Variants of a minibinder against eukaryotic translation initiation factor 6

The starting design was a 65-residue minibinder that laid its strands against eukaryotic translation initiation factor 6 and paired one of them with a target strand. All structures and outcomes here were computed, and none was measured.

Target sequence: MVIGNKNGLLVPHTTTDQELQHLRNSLPDQVVVQRIEERLSALGNCIACNDHVALTHTDLDRETEEIIADVLGVEVFRQTIAGNILVGSYCAFSNRGGLVHPHTSIEDLDELSTLLQVPLVAGTINRGSEVIAAGMTVNDWTAFCGSDTTATELSVIESVFKLREAQPTAIVDEMRKSLIDTYV

Starting binder: DDSDKGVALVYHVDKDGNVTLEKTIPLDSLRGPPLKLFLFPNEDGSEILLIIKPRGGKVELRAIR

Co-folded model of the target and the binder:
């Protein structure tokens, strides 16, 4: 489980000292890379964030909340997504938009959109899956999703995350090339 | 099949949008969900793109634009 944004990176307790040092040496000096305690590492589905806000499990302790806020420079809100406490599994959001569990009520969408200050859509990934985070990864420039995701699901993602307005094609093409080489 | 190995890919993206792979870091201690993408701005206007692929993360992926 890895959580991060432009301000910091939280890596699992199993990360070796060598791996940690390599990451720190490769990132800008202002970026905080911190190895987290075992209990937080087990809570990987309990947190979702962008550069400004993190949503967390309702039972997250205050010490862990403070670490997230300090390392990632975010406001932390305890939330459920469609009644589910595993918020990191049932949503994905960027600084431009987000996709949440299909059974999220309109009232909850409005509340969450206000907290996150981005537009949100209730929907699916991978031909009807509600487990959004298992099926996609996204940043402000592009998204990648499972190959079985339908054209309708793709259209929603492109619209809500504003991917037509993304960074120049050369950057997106290099991200695609790197991922294709890794997974094929 | 290299899909089983954990790795971090570090790219430098300059102000003009040119992308260069600077480092590949073995991350064999990381297991779990699909890969993660992170962007870290530098003070000079360039950016670092970090792509983390945990071990066991074999997923067929399709880019959306």
């Amino acid at each position: 489980m890895v959580i991060g944004n432009k301000n910091g990176l939280l890596v699992p307790h199993t990360t070796t000292d060598q791996e940690l040092q390599h990451l720190r040496n490769s990132l800008p000096d202002q970026v905080v890379v911190q190895r987290i305690e075992e209990r937080l590492s087990a809570l990987g589905n309990c947190i979702a964030c962008n550069d400004h806000v993190a949503l967390t499990h309702t039972d997250l302790d205050r010490e862990t909340e403070e670490i997230i806020a300090d390392v990632l420079g975010v406001e932390v809100f305890r939330q459920t997504i469609a009644g589910n406490i595993l918020v990191g599994s049932y949503c994905a959001f960027s600084n431009r938009g987000g996709l949440v569990h299909p059974h999220t009520s309109i009232e909850d969408l409005d509340e969450l959109s206000t907290l996150l200050q981005v537009p949100l859509v209730a929907g699916t990934i991978n031909r009807g899956s509600e487990v959004i985070a298992a099926g996609m990864t996204v940043n402000d420039w592009t998204a990648f999703c499972g190959s079985d995701t339908t054209a309708t699901e793709l259209s929603v993602i492109e619209s809500v995350f504003k991917l037509r307005e993304a960074q120049p094609t050369a950057i997106v093409d290099e991200m695609r090339k790197s991922l294709i080489d890794t997974y094929v | 099949d290299d899909s089983d190995k954990g790795v971090a890919l570090v790219y430098h993206v300059d102000k003009d949008g040119n992308v260069t792979l600077e480092k590949t870091i073995p991350l064999d201690s990381l297991r779990g969900p699909p890969l993660k993408l992170f962007l870290f701005p530098n003070e000079d206007g360039s950016e670092i793109l970090l792509i983390i692929k945990p071990r066991g993360g074999k997923v067929e992926l399709r880019a959306i634009r």

The binder's third strand set F38 and F40 against the target's N-terminal region. Its fifth strand made backbone hydrogen bonds with target A143, C145 and S147.

The first step combined binder mutations F38→H, I48→F, G57→Y and R65→E. F38 had rested on target V2, I3, G4 and L9, and I48 on target P28, while the other two made little contact. The variant was expected to be a far weaker binder and could not be placed reliably. A polar histidine may have suited that greasy patch poorly, but the mutations were not separated.

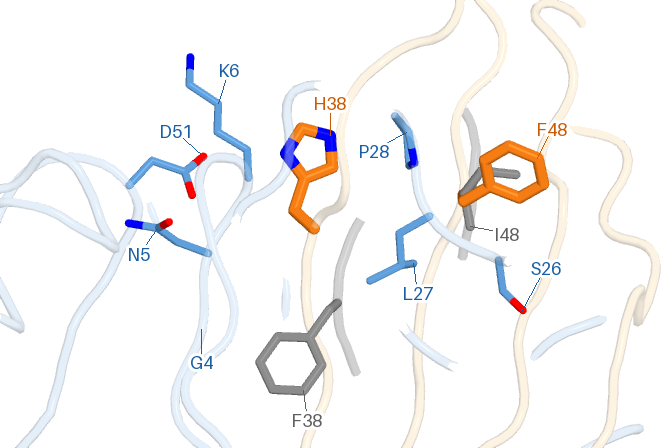
F38→H and I48→F laid onto the earlier pose, with old side chains gray, new ones orange, and target residues including G4, L27 and P28 blue. These views use one predicted model apiece and draw its polar contacts as dashes; the text follows the consensus of the predictions, so the two can differ.

Again from the start came S3→D and L37→M. Binder S3 had no steady partner, and L37 lay against target T137 and F144. The pair was predicted to boost binding and became the best design so far. Methionine also reached target V138 and T142, while the aspartate stayed free, suggesting that the flexible side chain fitted this surface better.

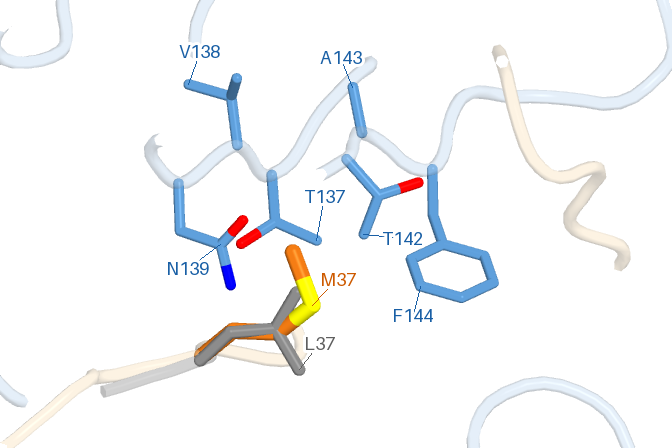
L37→M beside target T137, V138, T142 and F144.

Onto that went Y11→I, P34→W, F40→L and G57→Q. On the target, the tyrosine had touched E174 and S178, the proline M1, the phenylalanine N5, K6, L27, P28 and V31, and the glycine, faintly, Y183. The set was computed to be favorable and was carried forward. The binder shifted, bringing its V13 and V19 onto target F144, although L40 kept only target L27. That new nonpolar packing may have outweighed the losses, but no single mutation could be credited.

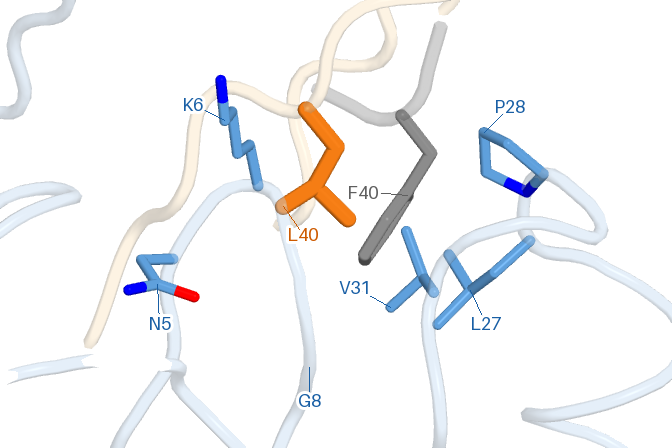
F40→L near target K6, L27, P28 and V31.

Next, L40→F alone reversed one of those mutations, replacing the leucine that lay on target L27. This was expected to enhance affinity, and it became the best design so far. The ring spanned target N5, L9, L27, P28 and V31, probably filling a site too broad for leucine.

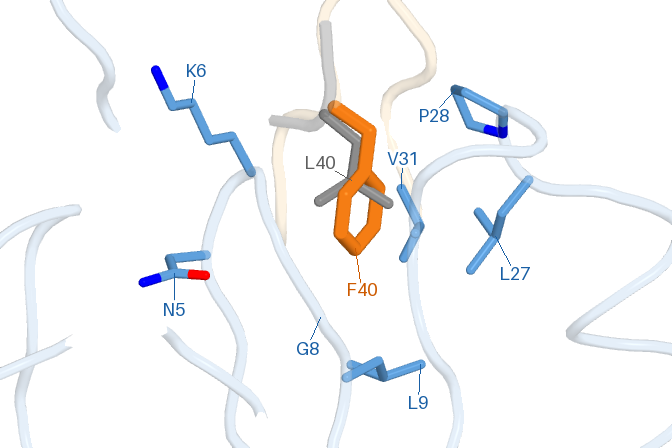
L40→F among target N5, L9, L27, P28 and V31.

The following step made V7→A, L27→I, V59→E and R65→E. Binder V7 had no lasting contact, L27 met target E19 and L23, V59 grazed target I180, and R65 leaned on target T142. Together they were predicted to diminish binding sharply. Isoleucine kept the same partners, but E65 lost T142, and binder V13 and V19 left target F144. The glutamates were plausible, unproven causes.

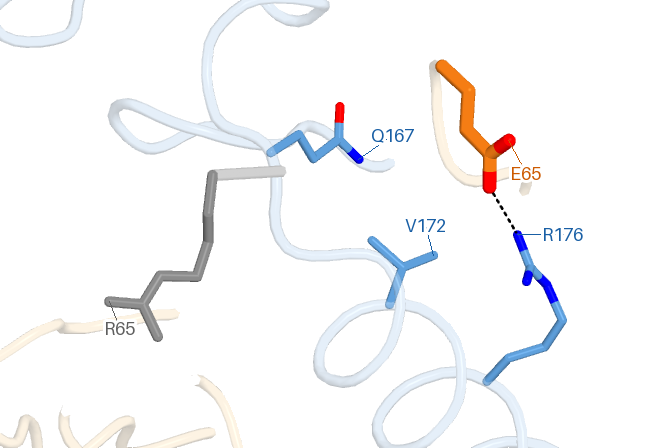
R65→E near target Q167, V172 and R176, with the old binder laid onto the new pose.

D28→E lengthened a binder loop residue whose backbone hydrogen-bonded to target E19. Predicted binding stayed about the same, and the mutation was not kept. The bond persisted, presumably because it did not depend on the side chain.

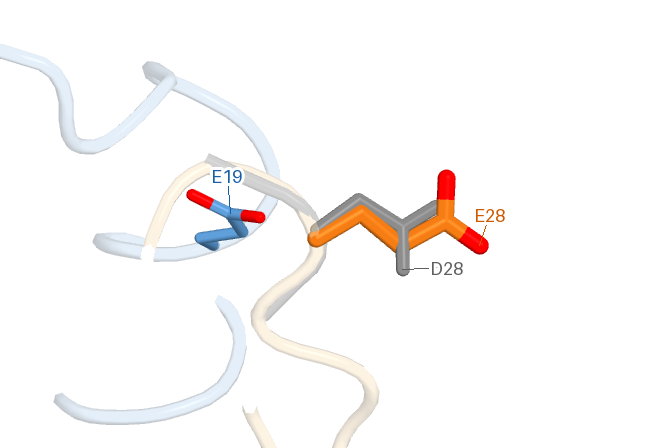
D28→E beside target E19.

Then came F38→L, F40→Y, L50→Y and R62→I. Both phenylalanines had occupied their N-terminal sites, L50 touched target L23 and L27, and R62 paired with target C145. The combination was computed to be highly unfavorable, leaving no dependable placement. Shrinking one hydrophobic side chain while adding bulk and hydroxyl groups nearby may have spoiled the fit.

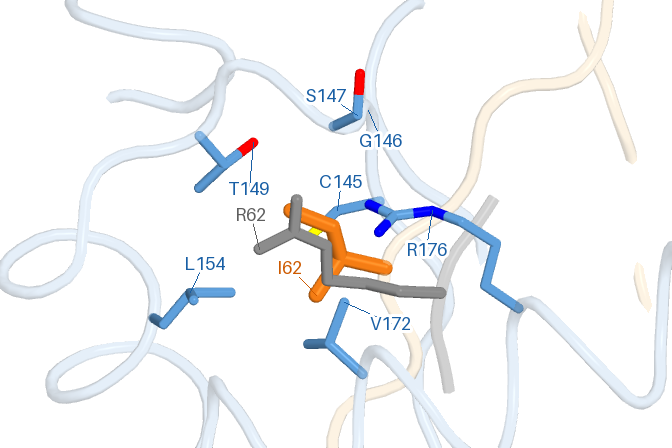
R62→I near target C145, S147 and L154.

K53→R changed a binder lysine that had no stable target contact. It was expected to reduce affinity. Arginine only brushed target Y183, and the binder moved, taking V13 and V19 off target F144. The local contacts did not explain why so conservative a swap mattered.

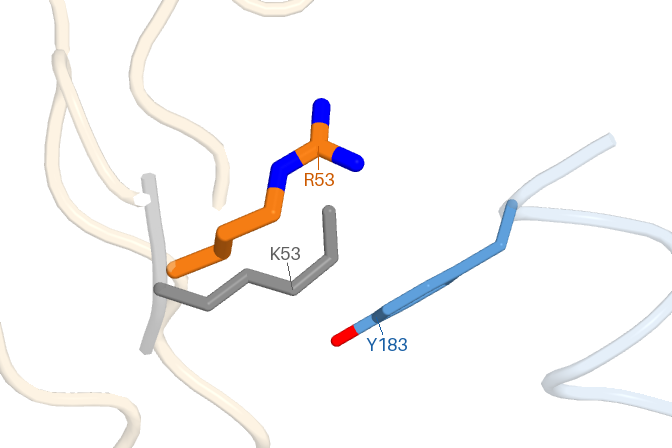
K53→R near target Y183, with the old binder laid onto the new pose.

R65→Y replaced the binder's terminal arginine, which lay on target T142 and near the like charge of target R164. The result was expected to be a much weaker binder. Tyrosine settled on target T169 instead, and the pose shifted. As with glutamate earlier, losing T142 may have cost more than relieving the repulsion gained.

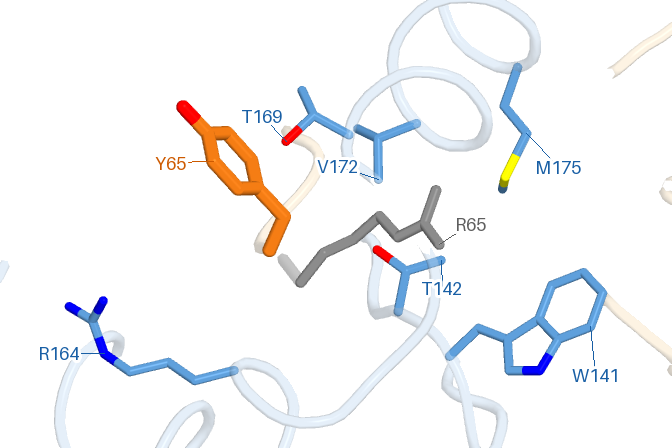
R65→Y near target T142, R164 and T169.

Another step paired F38→A with V59→R. The ring had covered target V2, I3, G4 and L9, whereas the valine scarcely reached target I180. This was predicted to diminish binding. Alanine merely grazed G4, and arginine found only glancing contacts, so lost hydrophobic burial was a likely contributor.

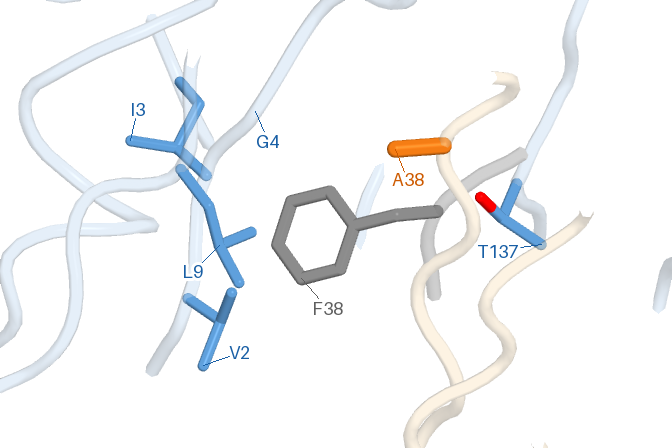
F38→A against target V2, I3, G4 and L9.

K36→N and L49→Y altered a lysine bonded to the backbone of target G44 and a leucine resting on target F144. They were computed to be strongly unfavorable. Asparagine lost the hydrogen bond, perhaps for lack of reach, and tyrosine met target I171 instead of F144. Either loss could have mattered.

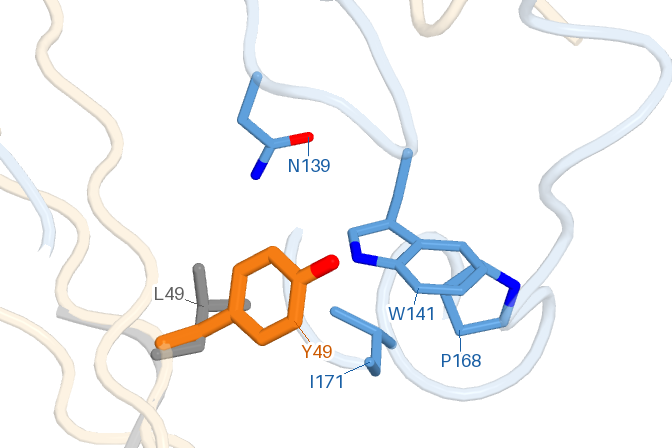
L49→Y near target W141 and I171, with the old binder laid onto the new pose.

M37→I came with R62→P. Methionine had engaged target M136 and T137, and the arginine's backbone had bonded to target C145. The pair was expected to reduce affinity. Isoleucine lay on target F144 instead, and the C145 bond disappeared. Proline lacks a backbone amide hydrogen, so it probably disrupted the strand pairing.

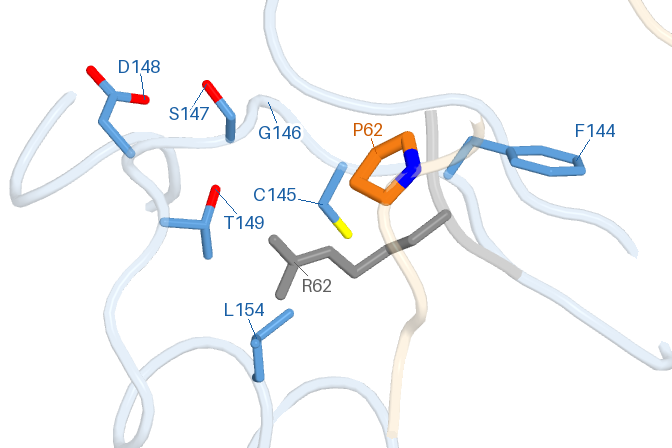
R62→P alongside target F144, C145 and S147.

S29→T, F38→V, L50→Y and V59→H followed. Binder S29 had hydrogen-bonded to target T14 and E19, F38 and L50 sat on their nonpolar patches, and V59 skimmed target I180. A far weaker binder was expected, and no trustworthy pose emerged. Positions 38 and 50 had again changed together, hinting at damage to the same hydrophobic cluster.

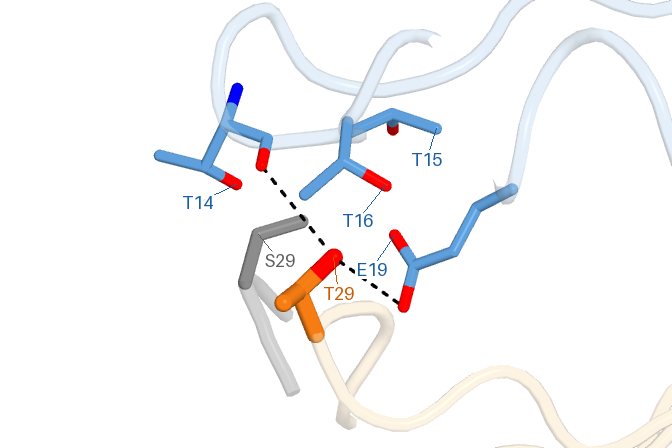
S29→T near target T14, T16 and E19.

K53→L and A63→D replaced an unengaged lysine and an alanine lying on target F144. They were predicted to diminish binding greatly. Leucine found no partner. Aspartate formed a salt bridge with target R176, but approached the negative target D173 and gave up F144, suggesting that the charge was poorly accommodated.

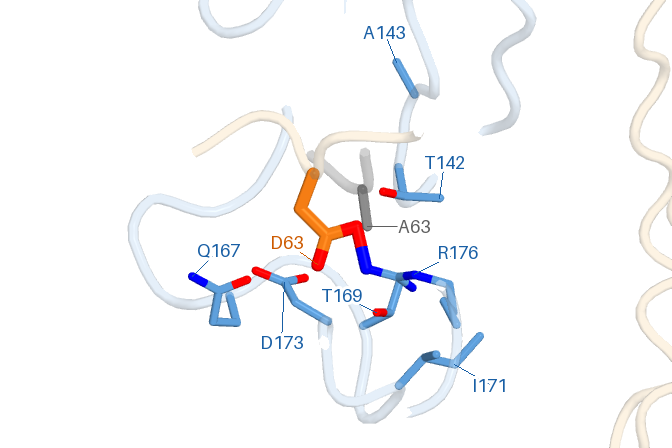
A63→D near target D173 and R176.

I11→Y and A63→L were made, like every step since L40→F, on the design carrying that mutation. Binder I11 had no steady contact, and A63 touched target F144. This pair was expected to enhance affinity and became the best design so far. Tyrosine remained unengaged, leucine kept F144, and binder E47 gained a hydrogen bond to target W141. A larger nonpolar side chain at 63 plausibly covered the ring better, though it was not tested alone.

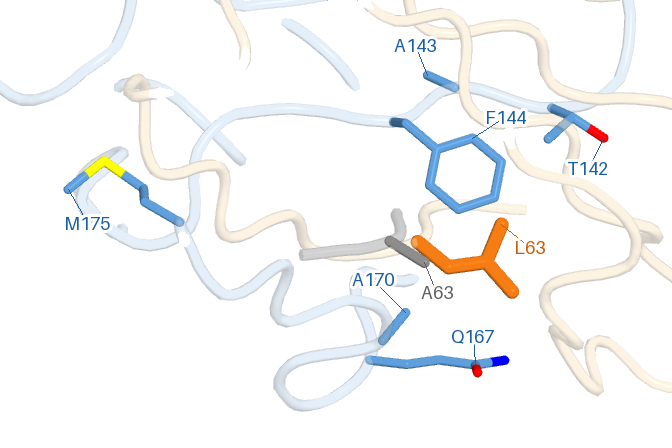
A63→L beside target T142, A143 and F144.

P26→R replaced a binder proline resting on target Y183. Predicted affinity was essentially unchanged, so proline stayed. Arginine only brushed target E19. Binder K36 gained a hydrogen bond to target N45 while E47 lost its bond to target W141, possibly an even trade.

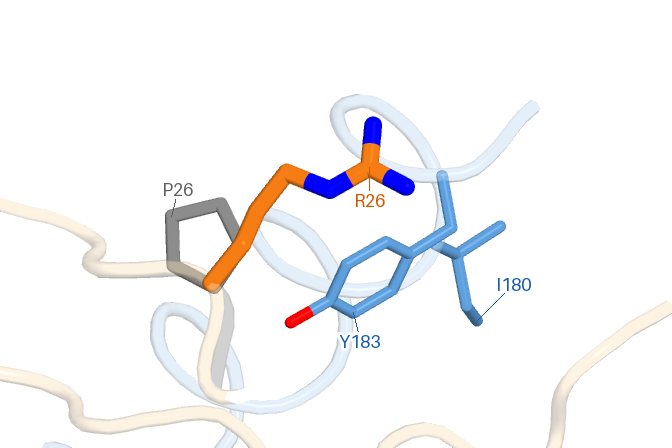
P26→R near target I180 and Y183.

The best design overall therefore carried S3→D, P34→W, L37→M, G57→Q and A63→L. It had a confidently modelled interface and was expected to be a far stronger binder than the start.

Final binder: DDDDKGVALVYHVDKDGNVTLEKTIPLDSLRGPWLKMFLFPNEDGSEILLIIKPRGQKVELRLIR

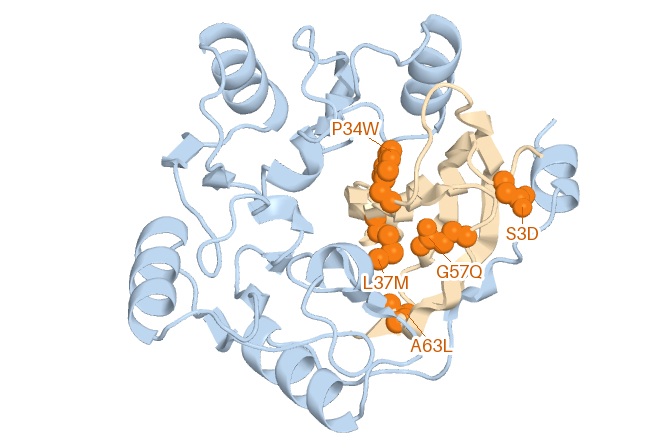
The final complex, with the target pale blue, the binder pale orange, and side chains that differ from the start as orange spheres.

For this target, the predictions favored two hydrophobic anchors. One placed binder F38 and F40, with L50 alongside, on the target's N-terminal region, and phenylalanine over leucine at 40 was the directly tested preference. The other gathered binder V13, V19, L49 and L63 around target F144, with flexible M37 on target T137. The predictions also favored intact backbone pairing through binder positions 60, 62 and 64, lysine over arginine at 53, and arginine at 65. They argued against a smaller or polar residue at 38, tyrosine at 49 or 50, proline at 62 and aspartate at 63, although each of those warnings came from mutations made in combination.